The starting design was a helical minibinder of 92 residues, and it had no settled way of sitting on its target: the prediction could not place it with confidence. That target was a carrier domain-containing protein from Actinomycetes. All the structures and binding outcomes described here were computed, and none was measured.

Target sequence: MNASPENAPSADERVLAVLRRTTLEIVPEVAPNSFTPERTLSDLGCNSIDRAEIVTLTMEELDIAVPVHEFHQGMDIGTLAALMRKQL

Starting binder sequence: SLLDPGIRQELEDVIEYGYGVHDELAAEYAGNENAAASLGFLEDLLQESEAFVQELVDATDQTAEEVNAAGRILIATLKALIALVIHSIRHQ

Predicted structure:
């Protein structure tokens, strides 16, 4: 008898995974362990162009559109993920 | 320069298009607070993109392949975000 399958990743976990993967694709120098909800992409060494590219690629993969006025330069990764989550 | 002249031209063209969109929407939606925020984002992105294009033009520590890949990604990003700004403002 097989154990019940584990729960599917939450929508929050899915968004964070895409953000992390996209961040590492655009800025390979980011240490994977430094990608936490409490940090900003700027803290990780992502400049403004990097952040625009990361957000754009993430929105494209998730097939969502966040109104651009919602993005703030000092926004931490967790808040960014929550904004994207709301558009799923 | 390692940056392909065609990619450089397309970057310059899409940035010029972006400024045109900015100016048109700023006039059309004067006084709209959310439009002002979206246009502020667009203006900052365009200014930073100009600086980034110059970095690609001046690049000496990357390969031509790396420089041109970065240029193509920025073209796609600018096109997508300009479209998103238009949509965000016109479909408030």
């Amino acid at each position: 008898m097989n154990a019940s399958p584990e729960n599917a990743p939450s929508a929050d976990e899915r968004v964070l995974a895409v953000l992390r993967r996209t961040t590492l694709e655009i800025v390979p120098e980011v240490a994977p362990n430094s990608f936490t909800p409490e940090r900003t992409l700027s803290d990780l060494g992502c400049n403004s162009i990097d952040r625009a590219e990361i957000v754009t690629l993430t929105m494209e993969e998730l097939d969502i559109a966040v109104p651009v006025h919602e993005f703030h330069q000092g926004m931490d990764i967790g808040t960014l993920a929550a904004l994207m989550r709301k558009q799923l | 320069s390692l940056l392909d002249p065609g990619i450089r031209q397309e970057l310059e063209d899409v940035i010029e298009y972006g400024y045109g969109v900015h100016d048109e929407l700023a006039a059309e939606y004067a006084g709209n607070e959310n439009a002002a925020a979206s246009l502020g984002f667009l203006e900052d992105l365009l200014q930073e993109s100009e600086a980034f294009v110059q970095e690609l033009v001046d690049a000496t520590d990357q390969t031509a392949e790396e420089v041109n890949a970065a240029g193509r990604i920025l073209i796609a990003t600018l096109k997508a975000l300009i479209a998103l700004v238009i949509h965000s403002i016109r479909h408030q």

Each trial was compared with the reference, meaning the best design so far, which at first was the starting design.

## Trial 1: S38E/F41Y

The S38E/F41Y variant looked like a worse binder than the reference in the prediction. Both mutations lay in the binder's second helix, adding a negative charge and a ring hydroxyl. Neither design could be placed reliably, so contacts could not explain the result.

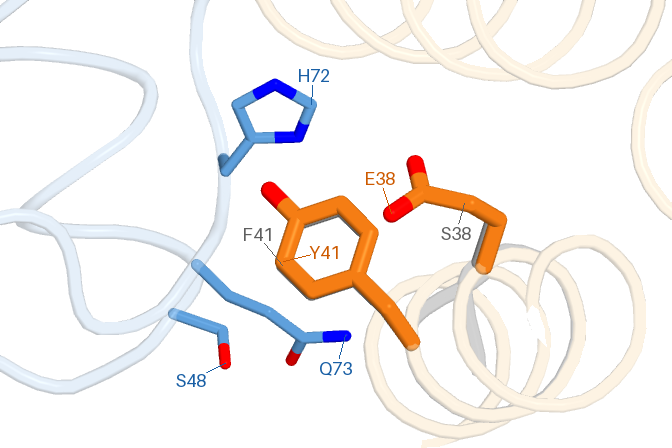
S38E/F41Y near target S48, H72 and Q73, with the old binder laid onto the new pose; old side chains are gray, new ones orange and target residues blue. Dashes in these pictures mark polar contacts in a single prediction; the discussion ignores those that don't recur across predictions.

## Trial 2: A80R

A80R made the binder's predicted grip on the target worse. It replaced a small alanine in the third helix with a long, charged arginine. The binder's placement remained uncertain, leaving the cause unclear, and the mutation was dropped.

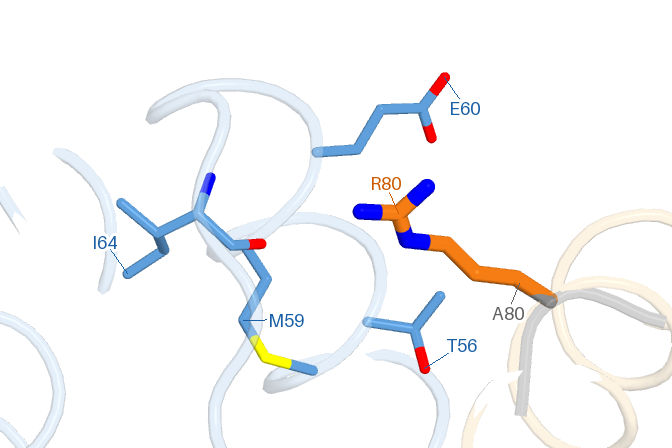
A80R with target T56, M59, E60 and I64.

## Trial 3: N34S/T77N

In the N34S/T77N variant, predicted recognition of the target was poorer. These swaps between polar residues, in the second and third helices, again gave no trustworthy interface to interpret. The starting design remained the reference.

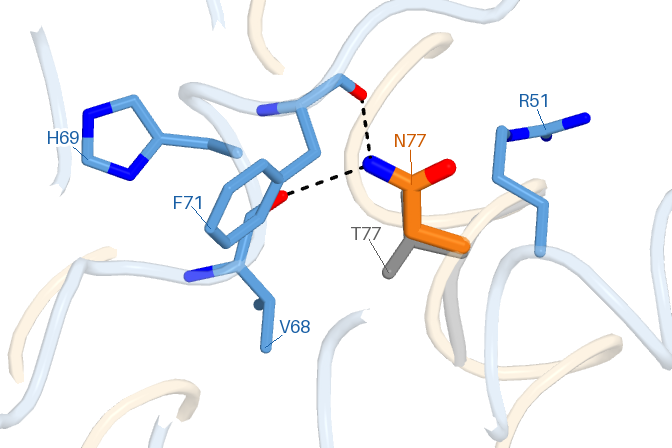
T77N near target R51, V68, H69 and F71, with the old binder laid onto the new pose.

## Trial 4: I73R

The binder bearing I73R outperformed the reference in predicted binding. It now took up a confident position, in which R73 on the third helix formed a salt bridge with target E53. A polar side chain probably suited this acidic neighbor better than isoleucine, which has no way to bond with a carboxylate. I73R was carried forward.

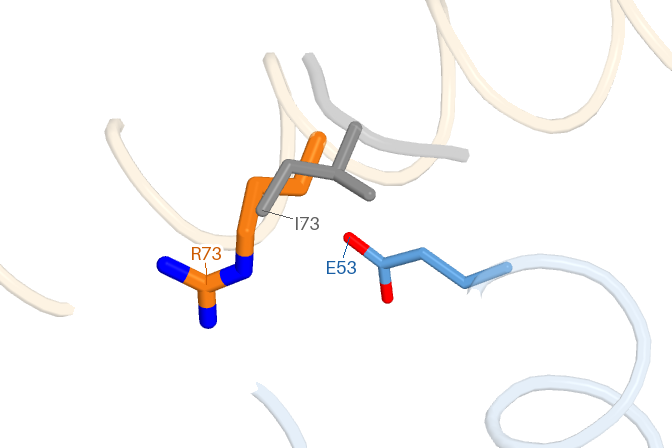
I73R with target E53.

## Trial 5: E48D

Owing to E48D, the modelled complex strengthened. The binder's E48, in the second helix, had rested against target S48 and I49. Aspartate kept the contact with I49 and made a hydrogen bond to S48. Since the charge was unchanged, the shorter side chain seems to have brought its polar end into a better position. E48D joined the reference.

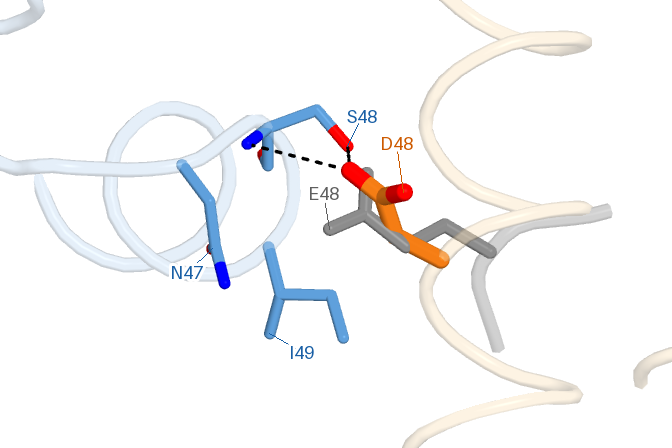
E48D with target N47, S48 and I49.

## Trial 6: L81F/L84F

Set against the reference, the L81F/L84F variant was predicted to bind tighter. In the third helix, position 81 shifted its contact from target T56 to A52, while position 84 stayed on target M59 and V68. Elsewhere, binder F41 gained contact with target R51, the backbone of binder L45 bonded to target S48, and binder A80 eased away from target T56.

The larger rings may have filled out this mostly nonpolar surface better, though neither mutation could be credited alone. Both were kept.

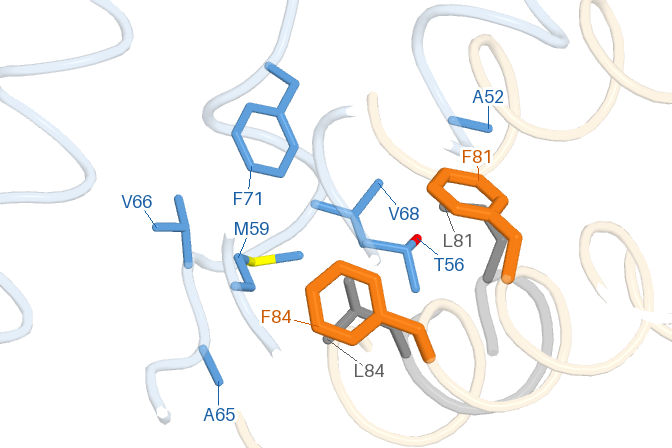
L81F/L84F with target residues including A52, T56, M59 and V68.

## Trial 7: R73N

The R73N variant looked like neither a better nor a worse binder than the reference in the model. Arginine had lain against target E53 and formed a salt bridge with it, whereas asparagine offered a hydrogen bond. This suggested that a polar partner for E53 was enough, even without a positive charge. The reference kept R73.

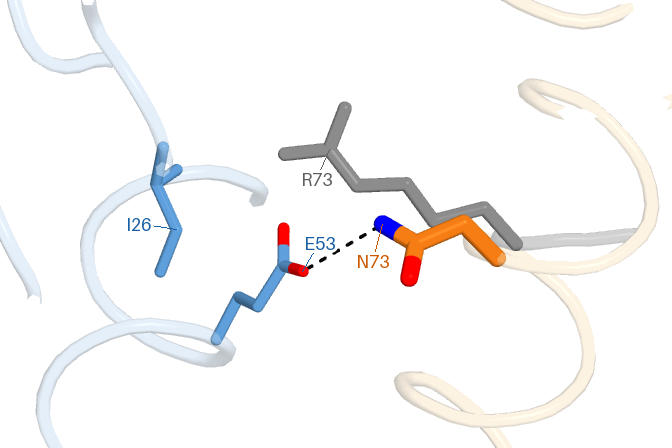
R73N with target I26 and E53.

## Trial 8: D48L

D48L was predicted to make the design bind the target far worse. Aspartate had hydrogen-bonded to both the side chain and the backbone of target S48. Leucine touched target N47, S48 and I49 without such bonds, and the backbones of binder D44 and L45 also lost their bonds to S48. A purely greasy side chain was probably a poor match for this partly polar spot. D48 stayed.

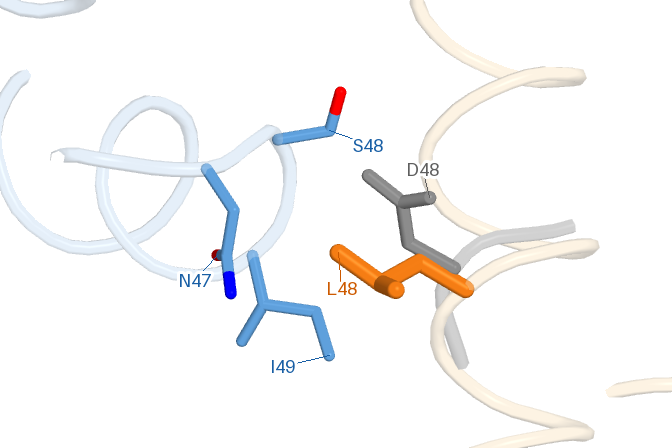
D48L with target N47, S48 and I49.

## Trial 9: N34D/A80L

In the N34D/A80L variant, computed recognition of the target was poorer. Position 34, in the second helix, still touched target H69 but lost its hydrogen bond to it. L80 pressed against target T56, which alanine had only grazed. Binder F41 also lost contact with target R51, and the backbone bond from binder L45 to target S48 disappeared.

The bulkier leucine may have nudged the helices out of place, but this trial alone could not separate the mutations. Neither was kept.

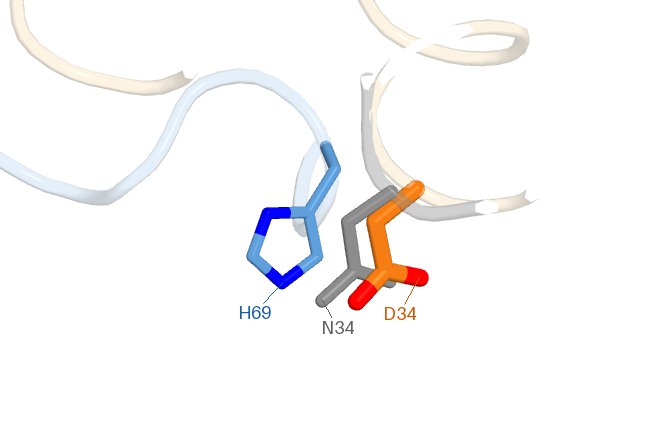
N34D with target H69.

## Trial 10: L45V

The binder bearing L45V was predicted to outperform the reference. Leucine, in the second helix, had leaned on target I49 and A52. Valine sat against target S48 instead and preserved the backbone hydrogen bond to it, while binder F52 lost contact with I49. The smaller side chain may have let the helix seat more comfortably, although the contacts gave no clear reason for the gain. L45V was carried forward.

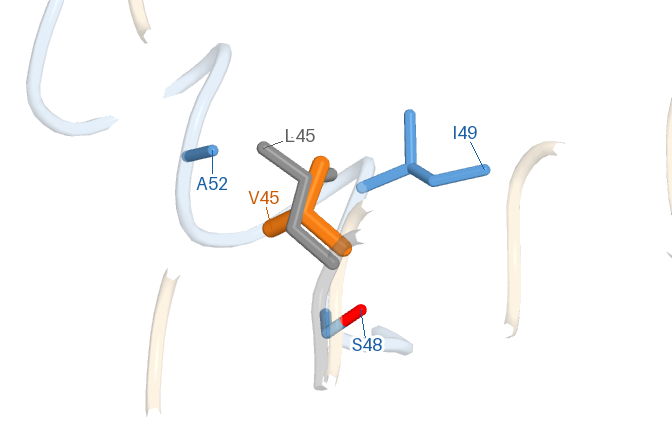
L45V with target S48, I49 and A52.

## Trial 11: A37S/D48H

With A37S/D48H, the modelled complex held together about as well as before. Serine at 37, in the second helix, touched target H69 as alanine had. Histidine lay against target S48 and I49 without aspartate's hydrogen bonds, and the backbone bonds from binder D44 and V45 to S48 went too. Binder R73 gained a contact with target I26.

Those bonds to S48 therefore appeared dispensable in this variant. Histidine's polarity may have made it more acceptable than leucine, or A37S may have compensated. The reference was unchanged.

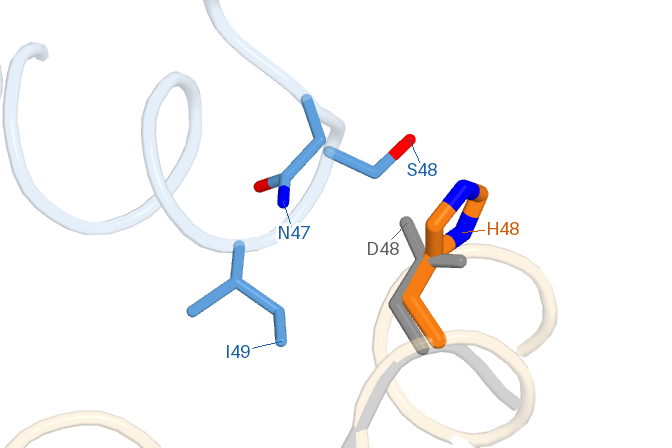
D48H with target N47, S48 and I49.

## Trial 12: F41G

Compared with the reference, the F41G variant was expected to bind more weakly. From the second helix, the phenylalanine ring had reached target R51, A52, V68 and F71, whereas glycine made no lasting contact. Binder F84 picked up target F71, but binder V45 lost its backbone bond to target S48. Removing the ring probably left a gap in the interface, and glycine also tends to destabilize helices. F41 was retained.

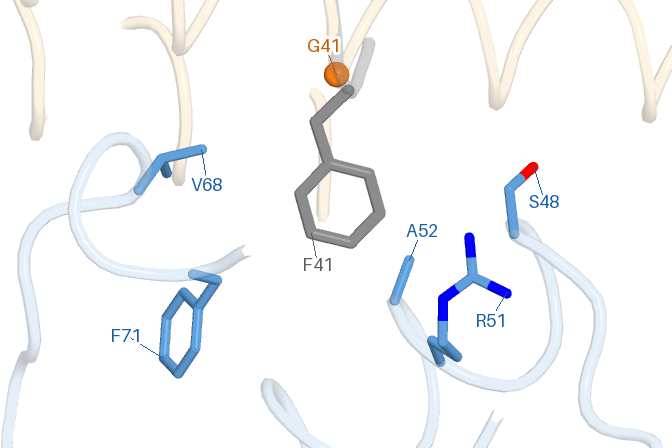
F41G with target S48, R51, A52, V68 and F71.

## Trial 13: N34D

The N34D variant looked no better and no worse than the reference in predicted binding. Aspartate stayed against target H69 while giving up asparagine's hydrogen bond, so that bond appeared to matter little. This pointed to A80L as the likelier cause of the decline in trial 9, although the reference had since acquired L45V. N34 stayed.

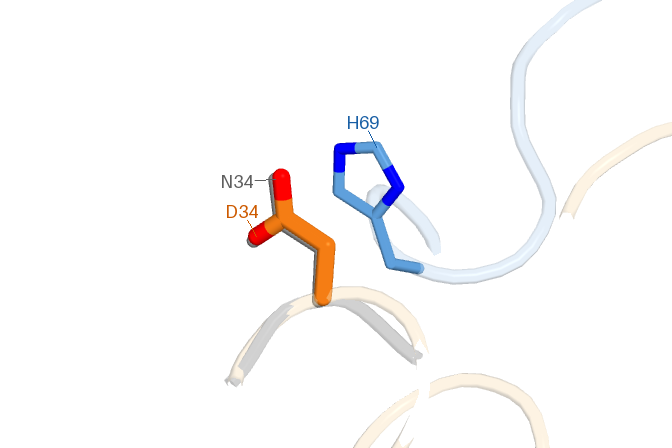
N34D with target H69.

## Trial 14: D48N

D48N made no real difference to how well the design was predicted to bind. Asparagine kept a hydrogen bond to target S48 and the contact with I49, losing the bond to the S48 backbone. It is close to aspartate in shape but uncharged, so size and polarity seemed to count for more here than charge. The reference kept D48.

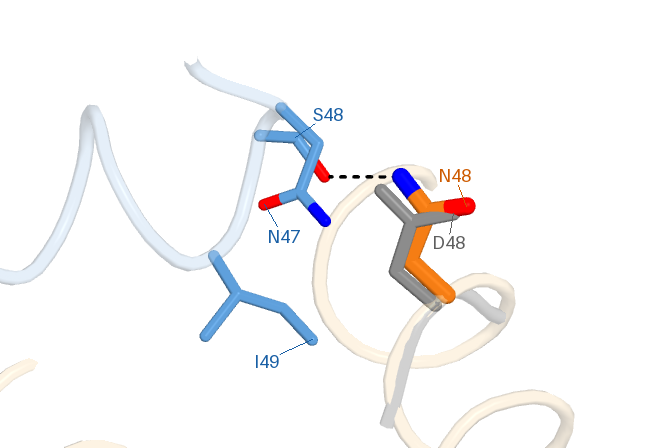
D48N with target N47, S48 and I49.

## Trial 15: S38F/F41H

In the S38F/F41H variant, predicted recognition of the target was far poorer, and the binder could no longer be placed reliably. In the reference, S38 had nestled against target V68 and hydrogen-bonded to the backbone of H69, a helical turn from binder F41. A bulky ring at 38 could have crowded that close approach, and a more polar ring at 41 could have suited its patch less well. Their effects could not be separated, and both were dropped.

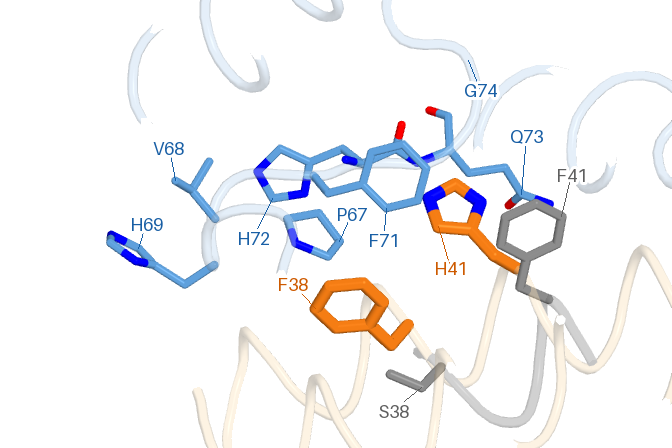
S38F/F41H with target residues including P67, V68, H69 and F71.

## Trial 16: F41Y

The binder bearing F41Y underperformed the reference in the prediction. Tyrosine kept the contacts with target A52, V68 and F71 and added a hydrogen bond to the A52 backbone, but lost R51. Binder F84 gained contact with target F71. The new bond apparently did not repay the cost of fitting a hydroxyl into a largely nonpolar site, and F41 remained.

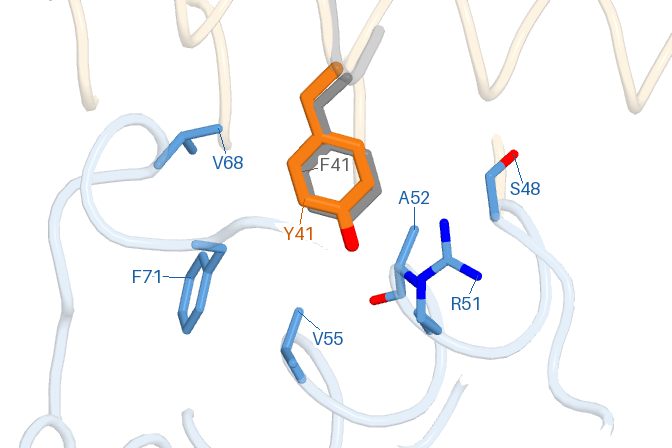
F41Y with target residues including R51, A52, V68 and F71.

## Trial 17: H22F

With H22F, the computed complex stayed about as strong as before. Position 22 lay in the binder's first helix, and neither side chain made a consistent contact with the target, which probably explained the indifference. The mutation was not kept.

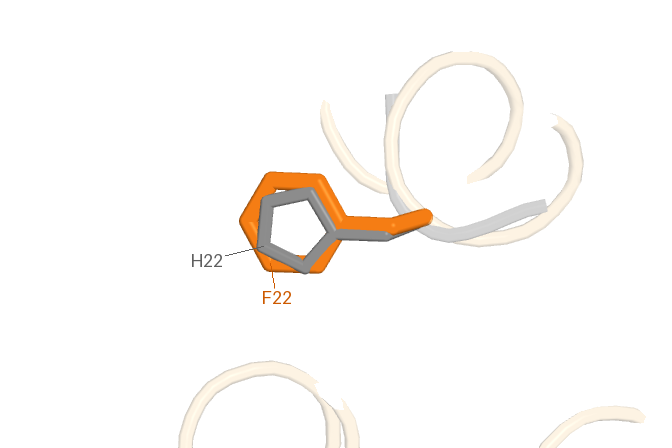
H22F, with no target residue close enough to be drawn.

## What the target favors

The best design overall came from trial 10 and carried L45V/E48D/I73R/L81F/L84F. It ranked far above the start in predicted binding and had a confidently modelled interface.

Final binder sequence: SLLDPGIRQELEDVIEYGYGVHDELAAEYAGNENAAASLGFLEDVLQDSEAFVQELVDATDQTAEEVNAAGRRLIATLKAFIAFVIHSIRHQ

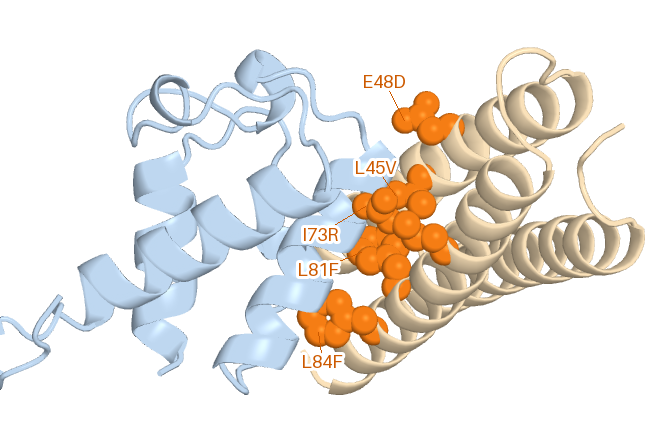
The whole final complex, with the target pale blue, the binder pale orange and the side chains that differ from the start as orange spheres.

The predictions favored a binder that met this target with its second and third helices, around a nonpolar center. Phenylalanine at binder position 41 covered target R51, A52, V68 and F71, and did better than glycine or tyrosine. Binder F81 and F84, favored as a pair, covered target A52, M59 and V68. Binder S38, V85 and S88 gathered around target V68, N34 and A37 met target H69, and L74 and T77 touched target I49 and E53 respectively, though most of these supporting positions were never varied alone.

Beside target S48 and I49, the predictions preferred valine to leucine at binder position 45, and a compact polar residue such as aspartate or asparagine at 48. Opposite target E53, they favored a hydrogen-bond donor at 73, either arginine or asparagine. They argued against greasy side chains at 48 and 73, against removing the ring at 41 or making it more polar, and, less certainly, against added bulk at 38 and 80.